# A two-helix minibinder against a bacterial PTS EIIB domain

The surface this binder covers on its target, a bacterial PTS EIIB type-4 domain-containing protein, is built from a short helix and the loops and strands around it. It offers exposed backbone, aromatic rings, and charges of both signs. The binder has 63 residues, folded into two helices joined by a loop.

Target sequence: MSLVLIRIDDRLIHGQVTVGWGSFLNPDRILLVSDEIAENEWEKELYQSCVPFNIAVSILSTDETIRVLTEKTFENERVIILVESPSVIVELVKRGASLHQVNIGGMHYRENKKKILPYVYVDEQDIQNFYFLEEHNIELICQDLPQAKKENLSELLIK

Starting binder sequence: MTLEELLFKAQMIYVLAEDFLDDFEMMILADGEDRKEDAEYYGERAEFTLKQMEEYIEEVKKF

Structure prediction before any mutation:
């Protein structure tokens, strides 16, 4: 399996992912990693049915995702990993996933979160999670669309 | 263009219309909360999404 994008997007599957990054990266599959959604057959069926027919969707728990990454289940596929928050990435890394770059595409406004960018708001837990990822040599790049300016999150957090 | 290709383009238009609505609503909310930079960002995303929709719509009209 070739991981062409690992993205945090609190809107999960939507047009920036399917049309924007989908047209740019030509993925075969989106892996949506969410323990909550993976336990809910209703939500799984909903997300599986809402992408263009040329992109497959798998909704996996963190346990299932680790098995897929270890066992090469999707060999020869170009894969986007999609998660709703930084904490999911941290869990994958703690369980042995080897990741090099994470895209931050959406962590939208919420009361009591600090603004980093119009589409990136963080609280203290998010900041700690990002420091953990940095300590594991994972580059953190804010970019909502392929044509947009890349912003290094590590640099934005220390200003 | 095949009927399957037409269906694909219709699906793209639908997905983009959902994004447009979401961006437009977020723009209104940000403006109402006086988050000017956010409102400008969502307005620019809405405009970009609308342009993408127009491209797919033009392709569908060739059917």
């Amino acid at each position: 399996m070739s991981l062409v994008l690992i993205r945090i997007d609190d809107r999960l599957i939507h047009g920036q992912v399917t049309v924007g990054w989908g047209s740019f990266l030509n993925p075969d599959r989106i892996l949506l990693v969410s323990d909550e959604i993976a336990e809910n057959e209703w939500e799984k069926e909903l997300y599986q049915s809402c992408v263009p027919f040329n992109i497959a969707v798998s909704i996996l728990s963190t346990d299932e995702t680790i098995r897929v990454l270890t066992e090469k289940t999707f060999e020869n596929e170009r894969v986007i990993i999609l998660v709703e928050s930084p904490s999911v990435i941290v869990e994958l890394v703690k369980r042995g996933a080897s990741l090099h770059q994470v895209n931050i595409g959406g962590m939208h406004y919420r009361e009591n979160k600090k603004k980093i960018l119009p589409y990136v708001y963080v609280d203290e837990q998010d900041i700690q999670n990002f420091y953990f990822l940095e300590e594991h040599n994972i580059e953190l790049i804010c970019q909502d669309l392929p044509q947009a300016k890349k912003e290094n999150l590590s640099e934005l957090l220390i200003k | 263009m095949t009927l399957e290709e037409l269906l694909f383009k219709a699906q793209m238009i639908y997905v983009l219309a959902e994004d447009f609505l979401d961006d437009f609503e977020m723009m209104i909310l940000a403006d109402g909360e006086d988050r000017k930079e956010d409102a400008e960002y969502y307005g620019e995303r809405a405009e970009f999404t609308l342009k993408q929709m127009e491209e797919y719509i033009e392709e569908v009209k060739k059917f």

All structures and effects of sequence changes described here are inferred from computational predictions, not measured. Each mutant is compared with its parent, the best design up to that point. Substitutions come in pairs, so an outcome belongs to both together.

## Helix 1 and the target's short helix

For the Asp19Gln/Met26Asp mutant, predicted affinity falls sharply relative to the parent. The binder's Asp19 hydrogen-bonds to the target's His14 and to the backbone of its Gly15 and Gln16. Glutamine keeps these bonds but lacks the negative charge that often suits the start of a helix. The binder's new Asp26 forms a salt bridge with the target's Arg11, but its Asp23 loses one, so that change only swaps partners.

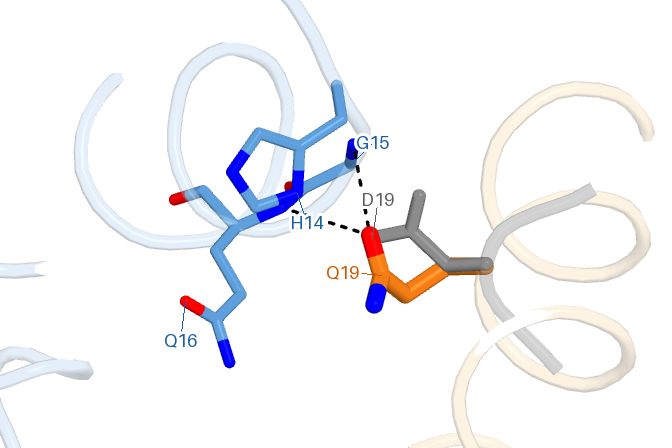
Asp19Gln beside the target's His14, Gly15 and Gln16, with the old side chain gray, the new one orange and target residues blue. Dashes in these pictures mark polar contacts in a single prediction; a bond that most other predictions lack is treated as absent in the text.

If Asp19Asn/Phe48Met is introduced, binding is predicted to weaken greatly. The model cannot place this mutant reliably, so there are no new contacts to read. Asparagine has nearly the shape of aspartate without its charge, while methionine replaces a ring that rests on the target's Leu145. Either change could matter.

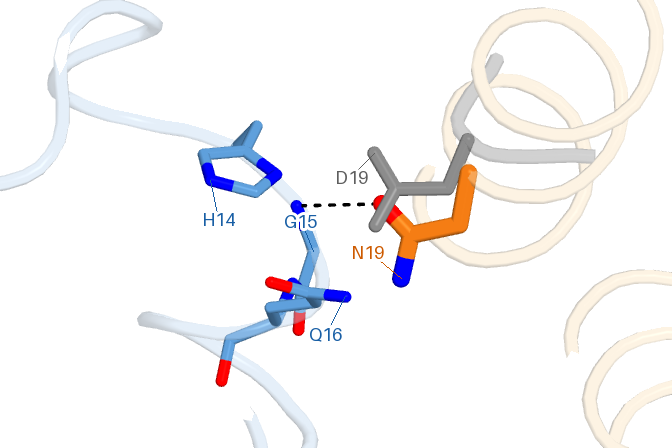
Asp19Asn with the target's His14, Gly15 and Gln16.

Bearing Val15Leu/Glu33Asp, the binder is expected to bind more strongly, and this mutant becomes the parent. The binder's Val15 only grazes the target, whereas the longer leucine reaches the target's Val19 and Pro52, plausibly filling a nonpolar gap. Binder position 33 stays at the fringe, near the target's Tyr109, and the binder's Gln11 gains a hydrogen bond to the backbone of the target's Phe53.

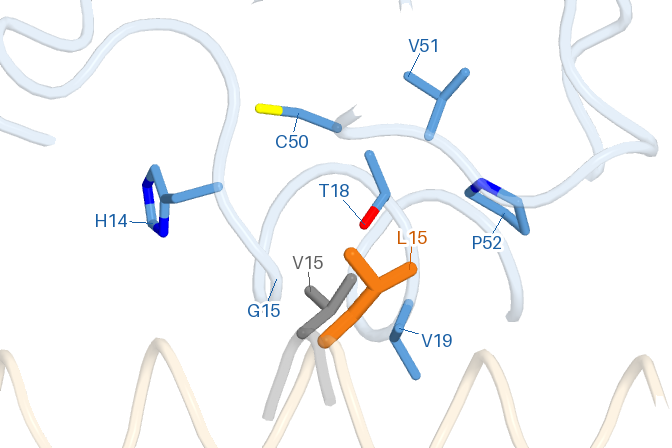
Val15Leu among the target's His14, Gly15, Thr18, Val19, Cys50, Val51 and Pro52.

## Helix 2 and the edges of the site

With Glu4Asp/Glu37His, modelled binding is much looser, and no dependable pose emerges. In the parent, the binder's Glu37 forms a salt bridge with the target's Lys115 and lies against its Pro118. Histidine cannot supply that negative charge, a likely cost, although shortening the binder's Glu4 may also remove a contact with the target's Phe53.

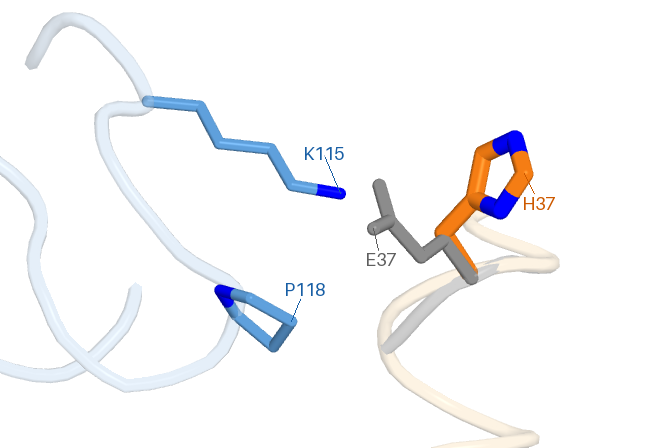
Glu37His laid onto the parent's pose, beside the target's Lys115 and Pro118.

For Asp19Asn/Arg45Ile, computed affinity drops steeply, and the binder adopts a different pose. Its Asn19 touches the target's His14 but makes none of the aspartate's hydrogen bonds. The binder's Arg45, although close to the like-charged target Arg11, has a salt bridge to the target's Asp144 in the parent. Isoleucine gives that up and lands on the target's Gly15, Gln16 and Val19. Losing two charged anchors may be what lets the binder shift.

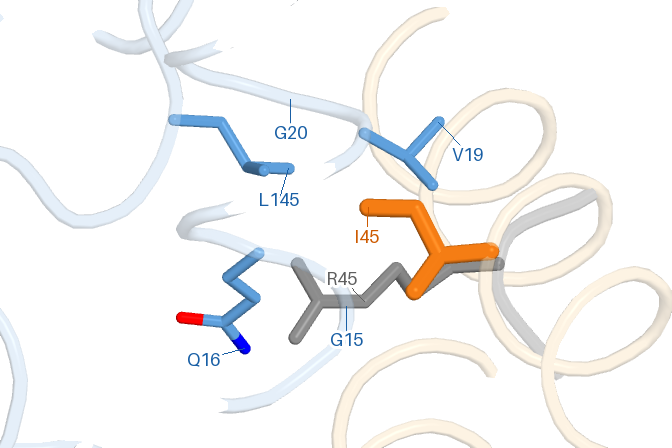
Arg45Ile near the target's Gly15, Gln16, Val19, Gly20 and Leu145, with the parent laid onto the new pose.

If Glu4Trp/Asp22Ala is introduced, predicted binding stays about the same, and the parent is retained. The binder's Trp4 merely brushes the target's Phe53, so its large ring adds little contact. Binder position 22 hardly reaches the target's Arg11 as either aspartate or alanine. Both positions appear peripheral.

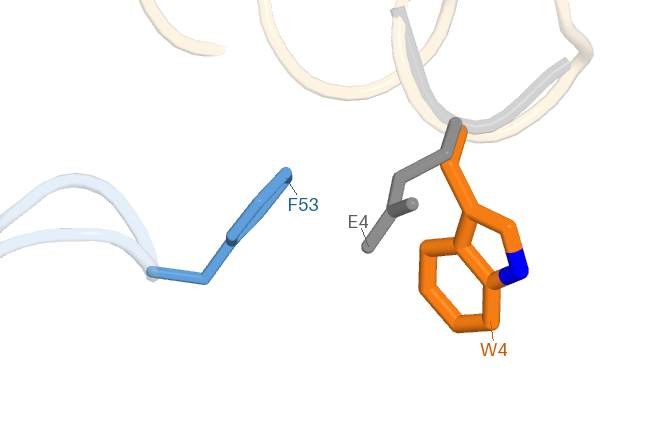
Tryptophan replacing the binder's Glu4 near the target's Phe53.

Bearing Tyr41His/Phe48Val, the binder is predicted to bind more strongly, and both substitutions are carried forward. Its His41 keeps the tyrosine's contacts with the target's Pro118 and Tyr119 and the hydrogen bond to the target's Asp144, while its Val48 still meets the target's Leu145. The smaller side chains may let helix 2 settle better, since the binder's Tyr42 gains a hydrogen bond to the target's Pro118 backbone and its Arg45 gains one to the target's His108.

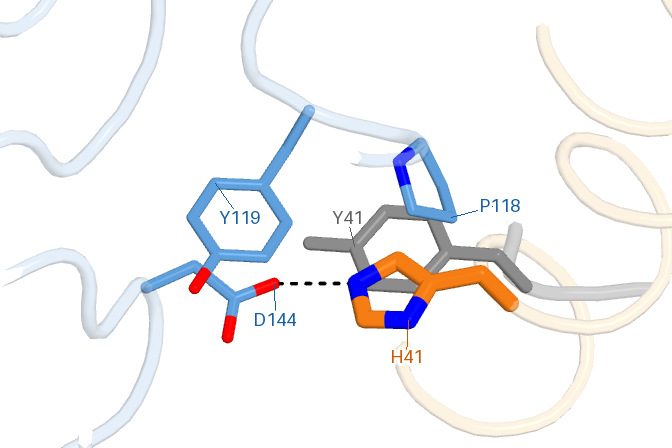
Tyr41His against the target's Pro118, Tyr119 and Asp144.

## Around the target's Val19 and Pro52

With Gln11Glu/Asp33Gln, the binder is expected to hold the target about as tightly as the parent, which stays in place. The binder's Glu11 keeps the contact with the target's Pro52 and adds a hydrogen bond to its Phe53 backbone, without evident benefit. The binder's Gln33, like the aspartate, scarcely meets the target's Tyr109.

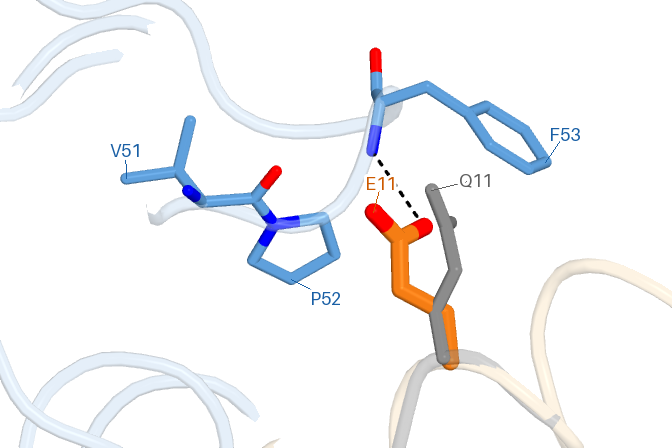
Gln11Glu beside the target's Val51, Pro52 and Phe53.

For Met12Glu/Gln52Met, predicted affinity stays level, and neither substitution is kept. The binder's Glu12 still touches the target's Val19 but no longer its Pro52. The binder's Met52 trades a hydrogen bond to the target's Gln16 for packing against that same valine, and the binder's Tyr56 loses its bond to the target's Ser23. Gains and losses may roughly cancel.

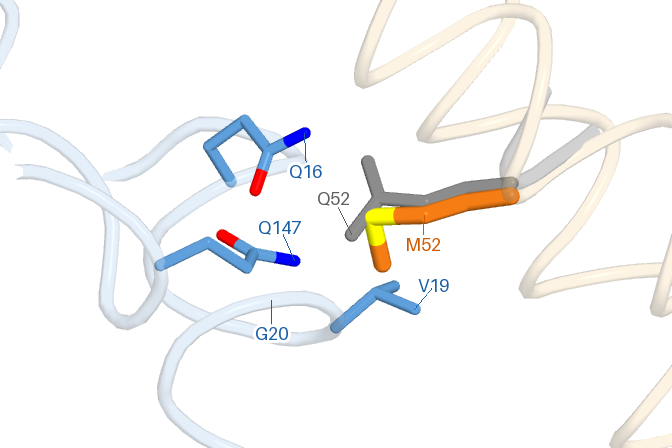
Gln52Met among the target's Gln16, Val19, Gly20 and Gln147.

If Met12Ile/Leu15Ile is introduced, modelled binding is essentially unchanged, so the parent stands. The binder's Ile12 covers the target's Val19 and Pro52 as methionine does, while its Ile15 keeps the proline but loses the valine. The binder's Tyr56 also comes away from the target's Val19 and Ser23. In this combination, the patch seems to tolerate reshuffled aliphatic side chains.

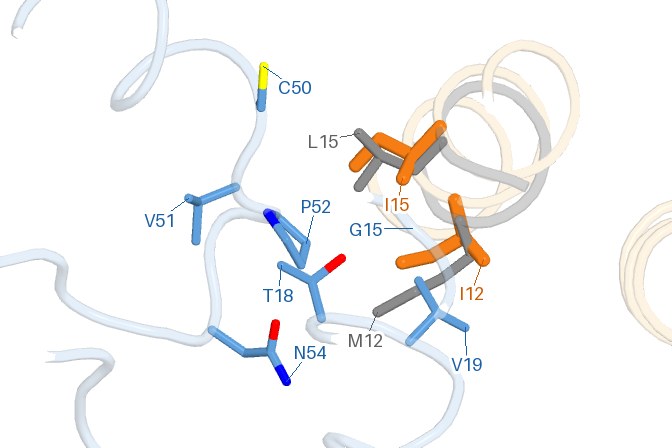
Met12Ile and Leu15Ile with the target's Gly15, Thr18, Val19, Cys50, Val51, Pro52 and Asn54.

Bearing His41Asn/Gln52Tyr, the binder is predicted to bind far less strongly, and its placement becomes uncertain. Asparagine removes the binder ring that lies on the target's Pro118 and Tyr119. Tyrosine puts a bulky ring where the binder's Gln52 bonds to the target's Gln16. Lost packing and crowding are both plausible, but there is no trustworthy pose to distinguish them.

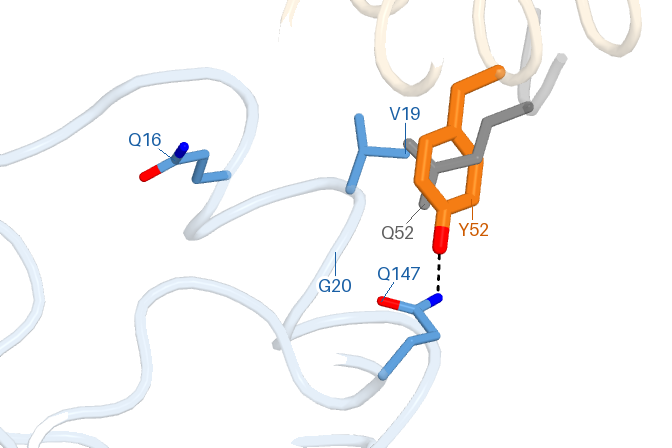
Gln52Tyr with the target's Gln16, Val19, Gly20 and Gln147.

## The binder's loop and the faces on either side

With Leu15Phe/Arg35Lys, computed binding is looser. The binder's Phe15 leaves the target's Val19 and lies along its Cys50, Val51 and Pro52, perhaps because the ring fits the leucine's space poorly. The binder's Lys35 still contacts the target's Tyr109. Two helix 2 contacts disappear as well: the binder's Asp38 no longer packs against the target's Tyr121, and its Arg45 loses the bond to the target's His108.

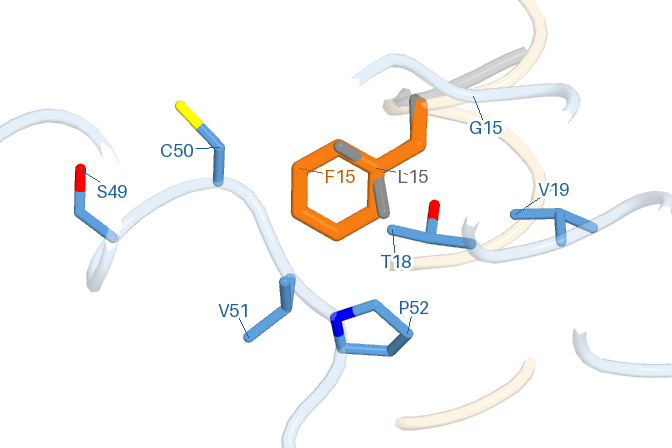
Leu15Phe among the target's Gly15, Thr18, Val19, Ser49, Cys50, Val51 and Pro52.

For Asp22Glu/Arg35Gln, predicted affinity falls. The binder's longer Glu22 gains a salt bridge to the target's Arg11, but its Gln35 lets go of the target's Tyr109, and the same two helix 2 contacts vanish. Both replacements of the binder's Arg35 accompany these losses, suggesting that its flat, charged group helps seat this end of the binder, though neither is tested alone.

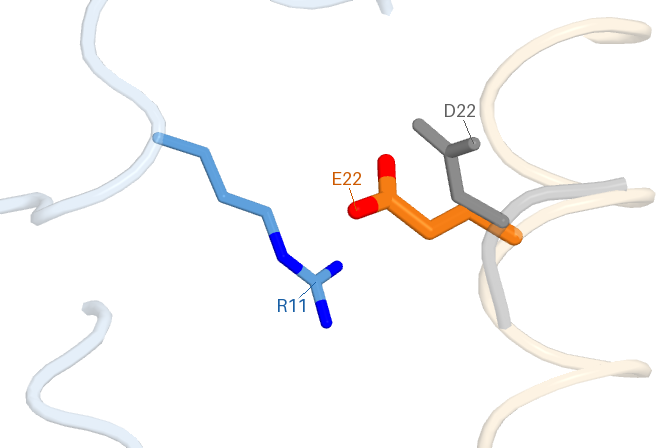
Asp22Glu next to the target's Arg11.

If Ala17Gly/His41Tyr is introduced, binding is expected to weaken. Binder position 17 makes no lasting target contact, but glycine generally destabilizes a helix. The restored Tyr41 keeps the histidine's partners, yet both hydrogen bonds gained with Tyr41His/Phe48Val disappear, and the binder's Arg45 approaches the like-charged target Arg7. This fits a preference for the smaller ring, without excluding a cost from glycine.

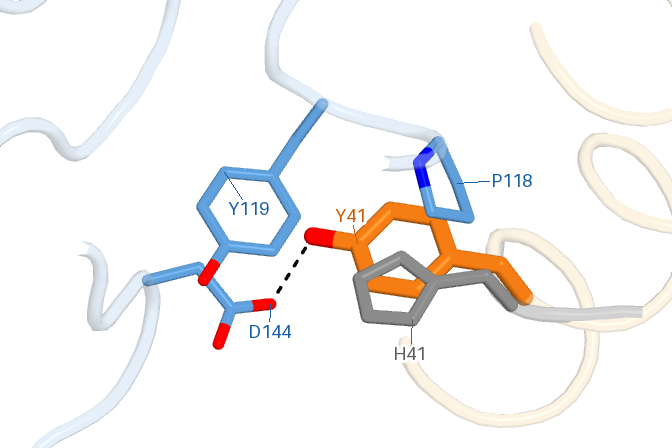
His41Tyr beside the target's Pro118, Tyr119 and Asp144.

## The target's Phe53 loop and the binder's flanks

Bearing Gln11Met/Tyr56Phe, the binder has about the same predicted strength, and the parent is kept. Its Met11 extends from the target's Pro52 onto Phe53. Its Phe56 stays against the target's Val19 but lacks the hydroxyl that bonds to the target's Ser23, so that bond appears dispensable.

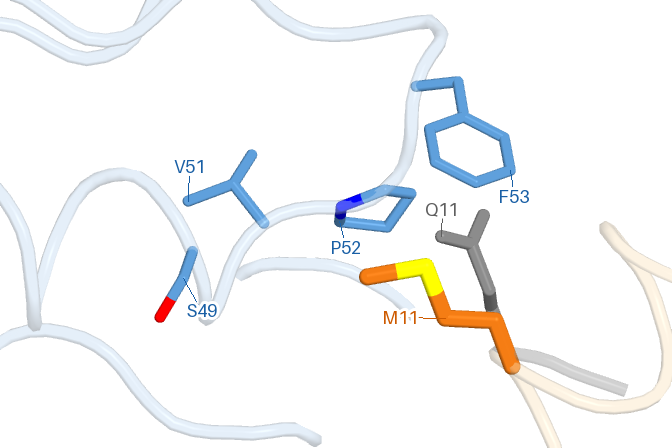
Gln11Met near the target's Ser49, Val51, Pro52 and Phe53.

With Phe8Leu/Tyr56Leu, modelled binding is tighter, and this mutant becomes the parent. The binder's Leu8 keeps the phenylalanine's contacts with the target's Phe53 and Asn54 and adds its Pro52, which the binder's Met12 now releases. The binder's Leu56 has no persistent contact with the target. Leucine may fit the target's loop more snugly, but removing the tyrosine could also contribute.

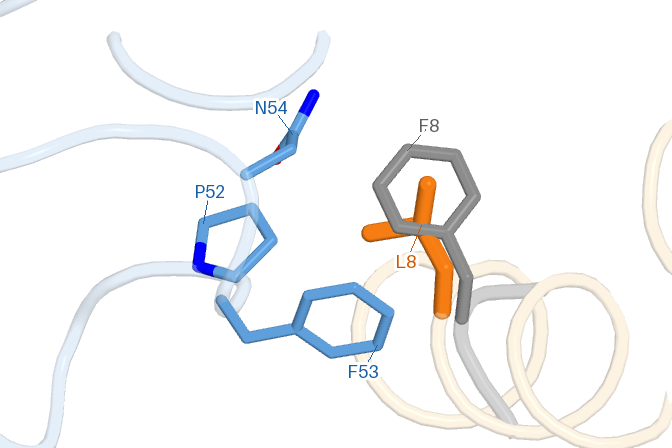
Phe8Leu against the target's Pro52, Phe53 and Asn54.

For Glu4Ser/Asp38Ala, predicted affinity falls a long way, and the pose changes. The binder's Glu4 is only a marginal neighbour of the target's Phe53, and serine makes no stable contact. Its Asp38, however, forms a salt bridge with the target's Lys115 and a hydrogen bond with its Tyr121. Alanine can do neither and ends up against the target's Trp42, making the lost carboxylate the likelier cause.

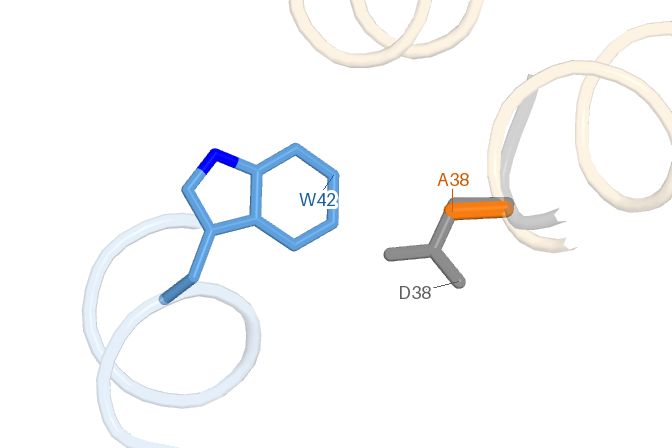
Asp38Ala near the target's Trp42, with the parent laid onto the new pose.

If Leu15Ile/Asp33Ser is introduced, binding is predicted to weaken greatly. The binder's residue 15 moves from the target's Val19, Cys50 and Pro52 to its Gly15, Gln16, Val19 and Leu145. The binder's residue 33 moves from near the target's Tyr109 to near its Trp42. Since Leu15Ile is tolerated alongside Met12Ile in an earlier parent, the contacts do not reveal which substitution drives this shift.

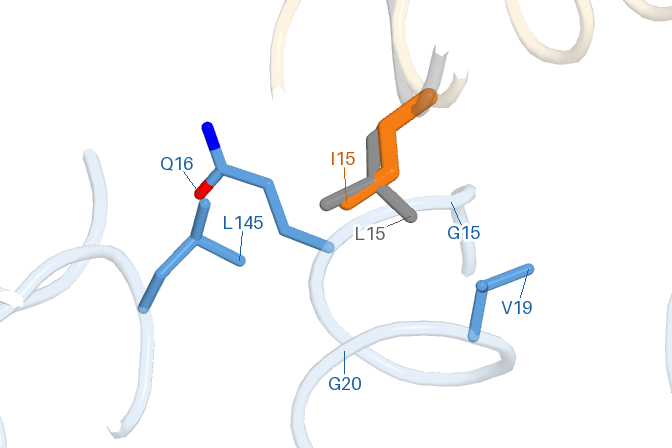
Leu15Ile near the target's Gly15, Gln16, Val19, Gly20 and Leu145, with the parent laid onto the new pose.

## The interface as a whole

The best design carries Phe8Leu/Val15Leu/Glu33Asp/Tyr41His/Phe48Val/Tyr56Leu. It is predicted to bind far better than the starting design, with a confidently modelled interface.

Its sequence: MTLEELLLKAQMIYLLAEDFLDDFEMMILADGDDRKEDAEHYGERAEVTLKQMEELIEEVKKF

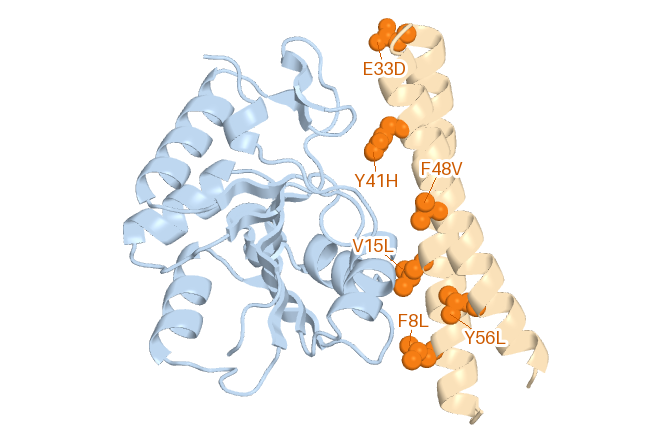
The whole complex, with the target pale blue, the binder pale orange and side chains that differ from the start as orange spheres.

The predictions favor a binder that combines charged anchors with moderately sized packing residues. The binder's Asp19 meets the target's His14 and the backbone of its Gly15 and Gln16, and the binder's Asp23 pairs with the target's Arg11. On helix 2, Glu37 and Asp38 share the target's Lys115, while Arg45 links the target's Asp144 and His108. In the binder's loop, Arg35 rests on the target's Tyr109.

For packing, the predictions favor leucines at binder positions 8 and 15, over the target's Val19 and Pro52–Phe53 loop, and valine at 48, against the target's Leu145. Binder position 41 appears best served by histidine, a small ring that can also hydrogen-bond to the target's Asp144. Binder positions 11, 12 and 56 accept some variety.

With the caution that every substitution has a partner, the predictions argue against removing the binder's negative charge at 19, 37 or 38, replacing its arginine at 35 or 45, placing bulky rings at 15 or 52, or putting glycine in helix 1. They give little reason to trade these anchors for another salt bridge to the target's Arg11.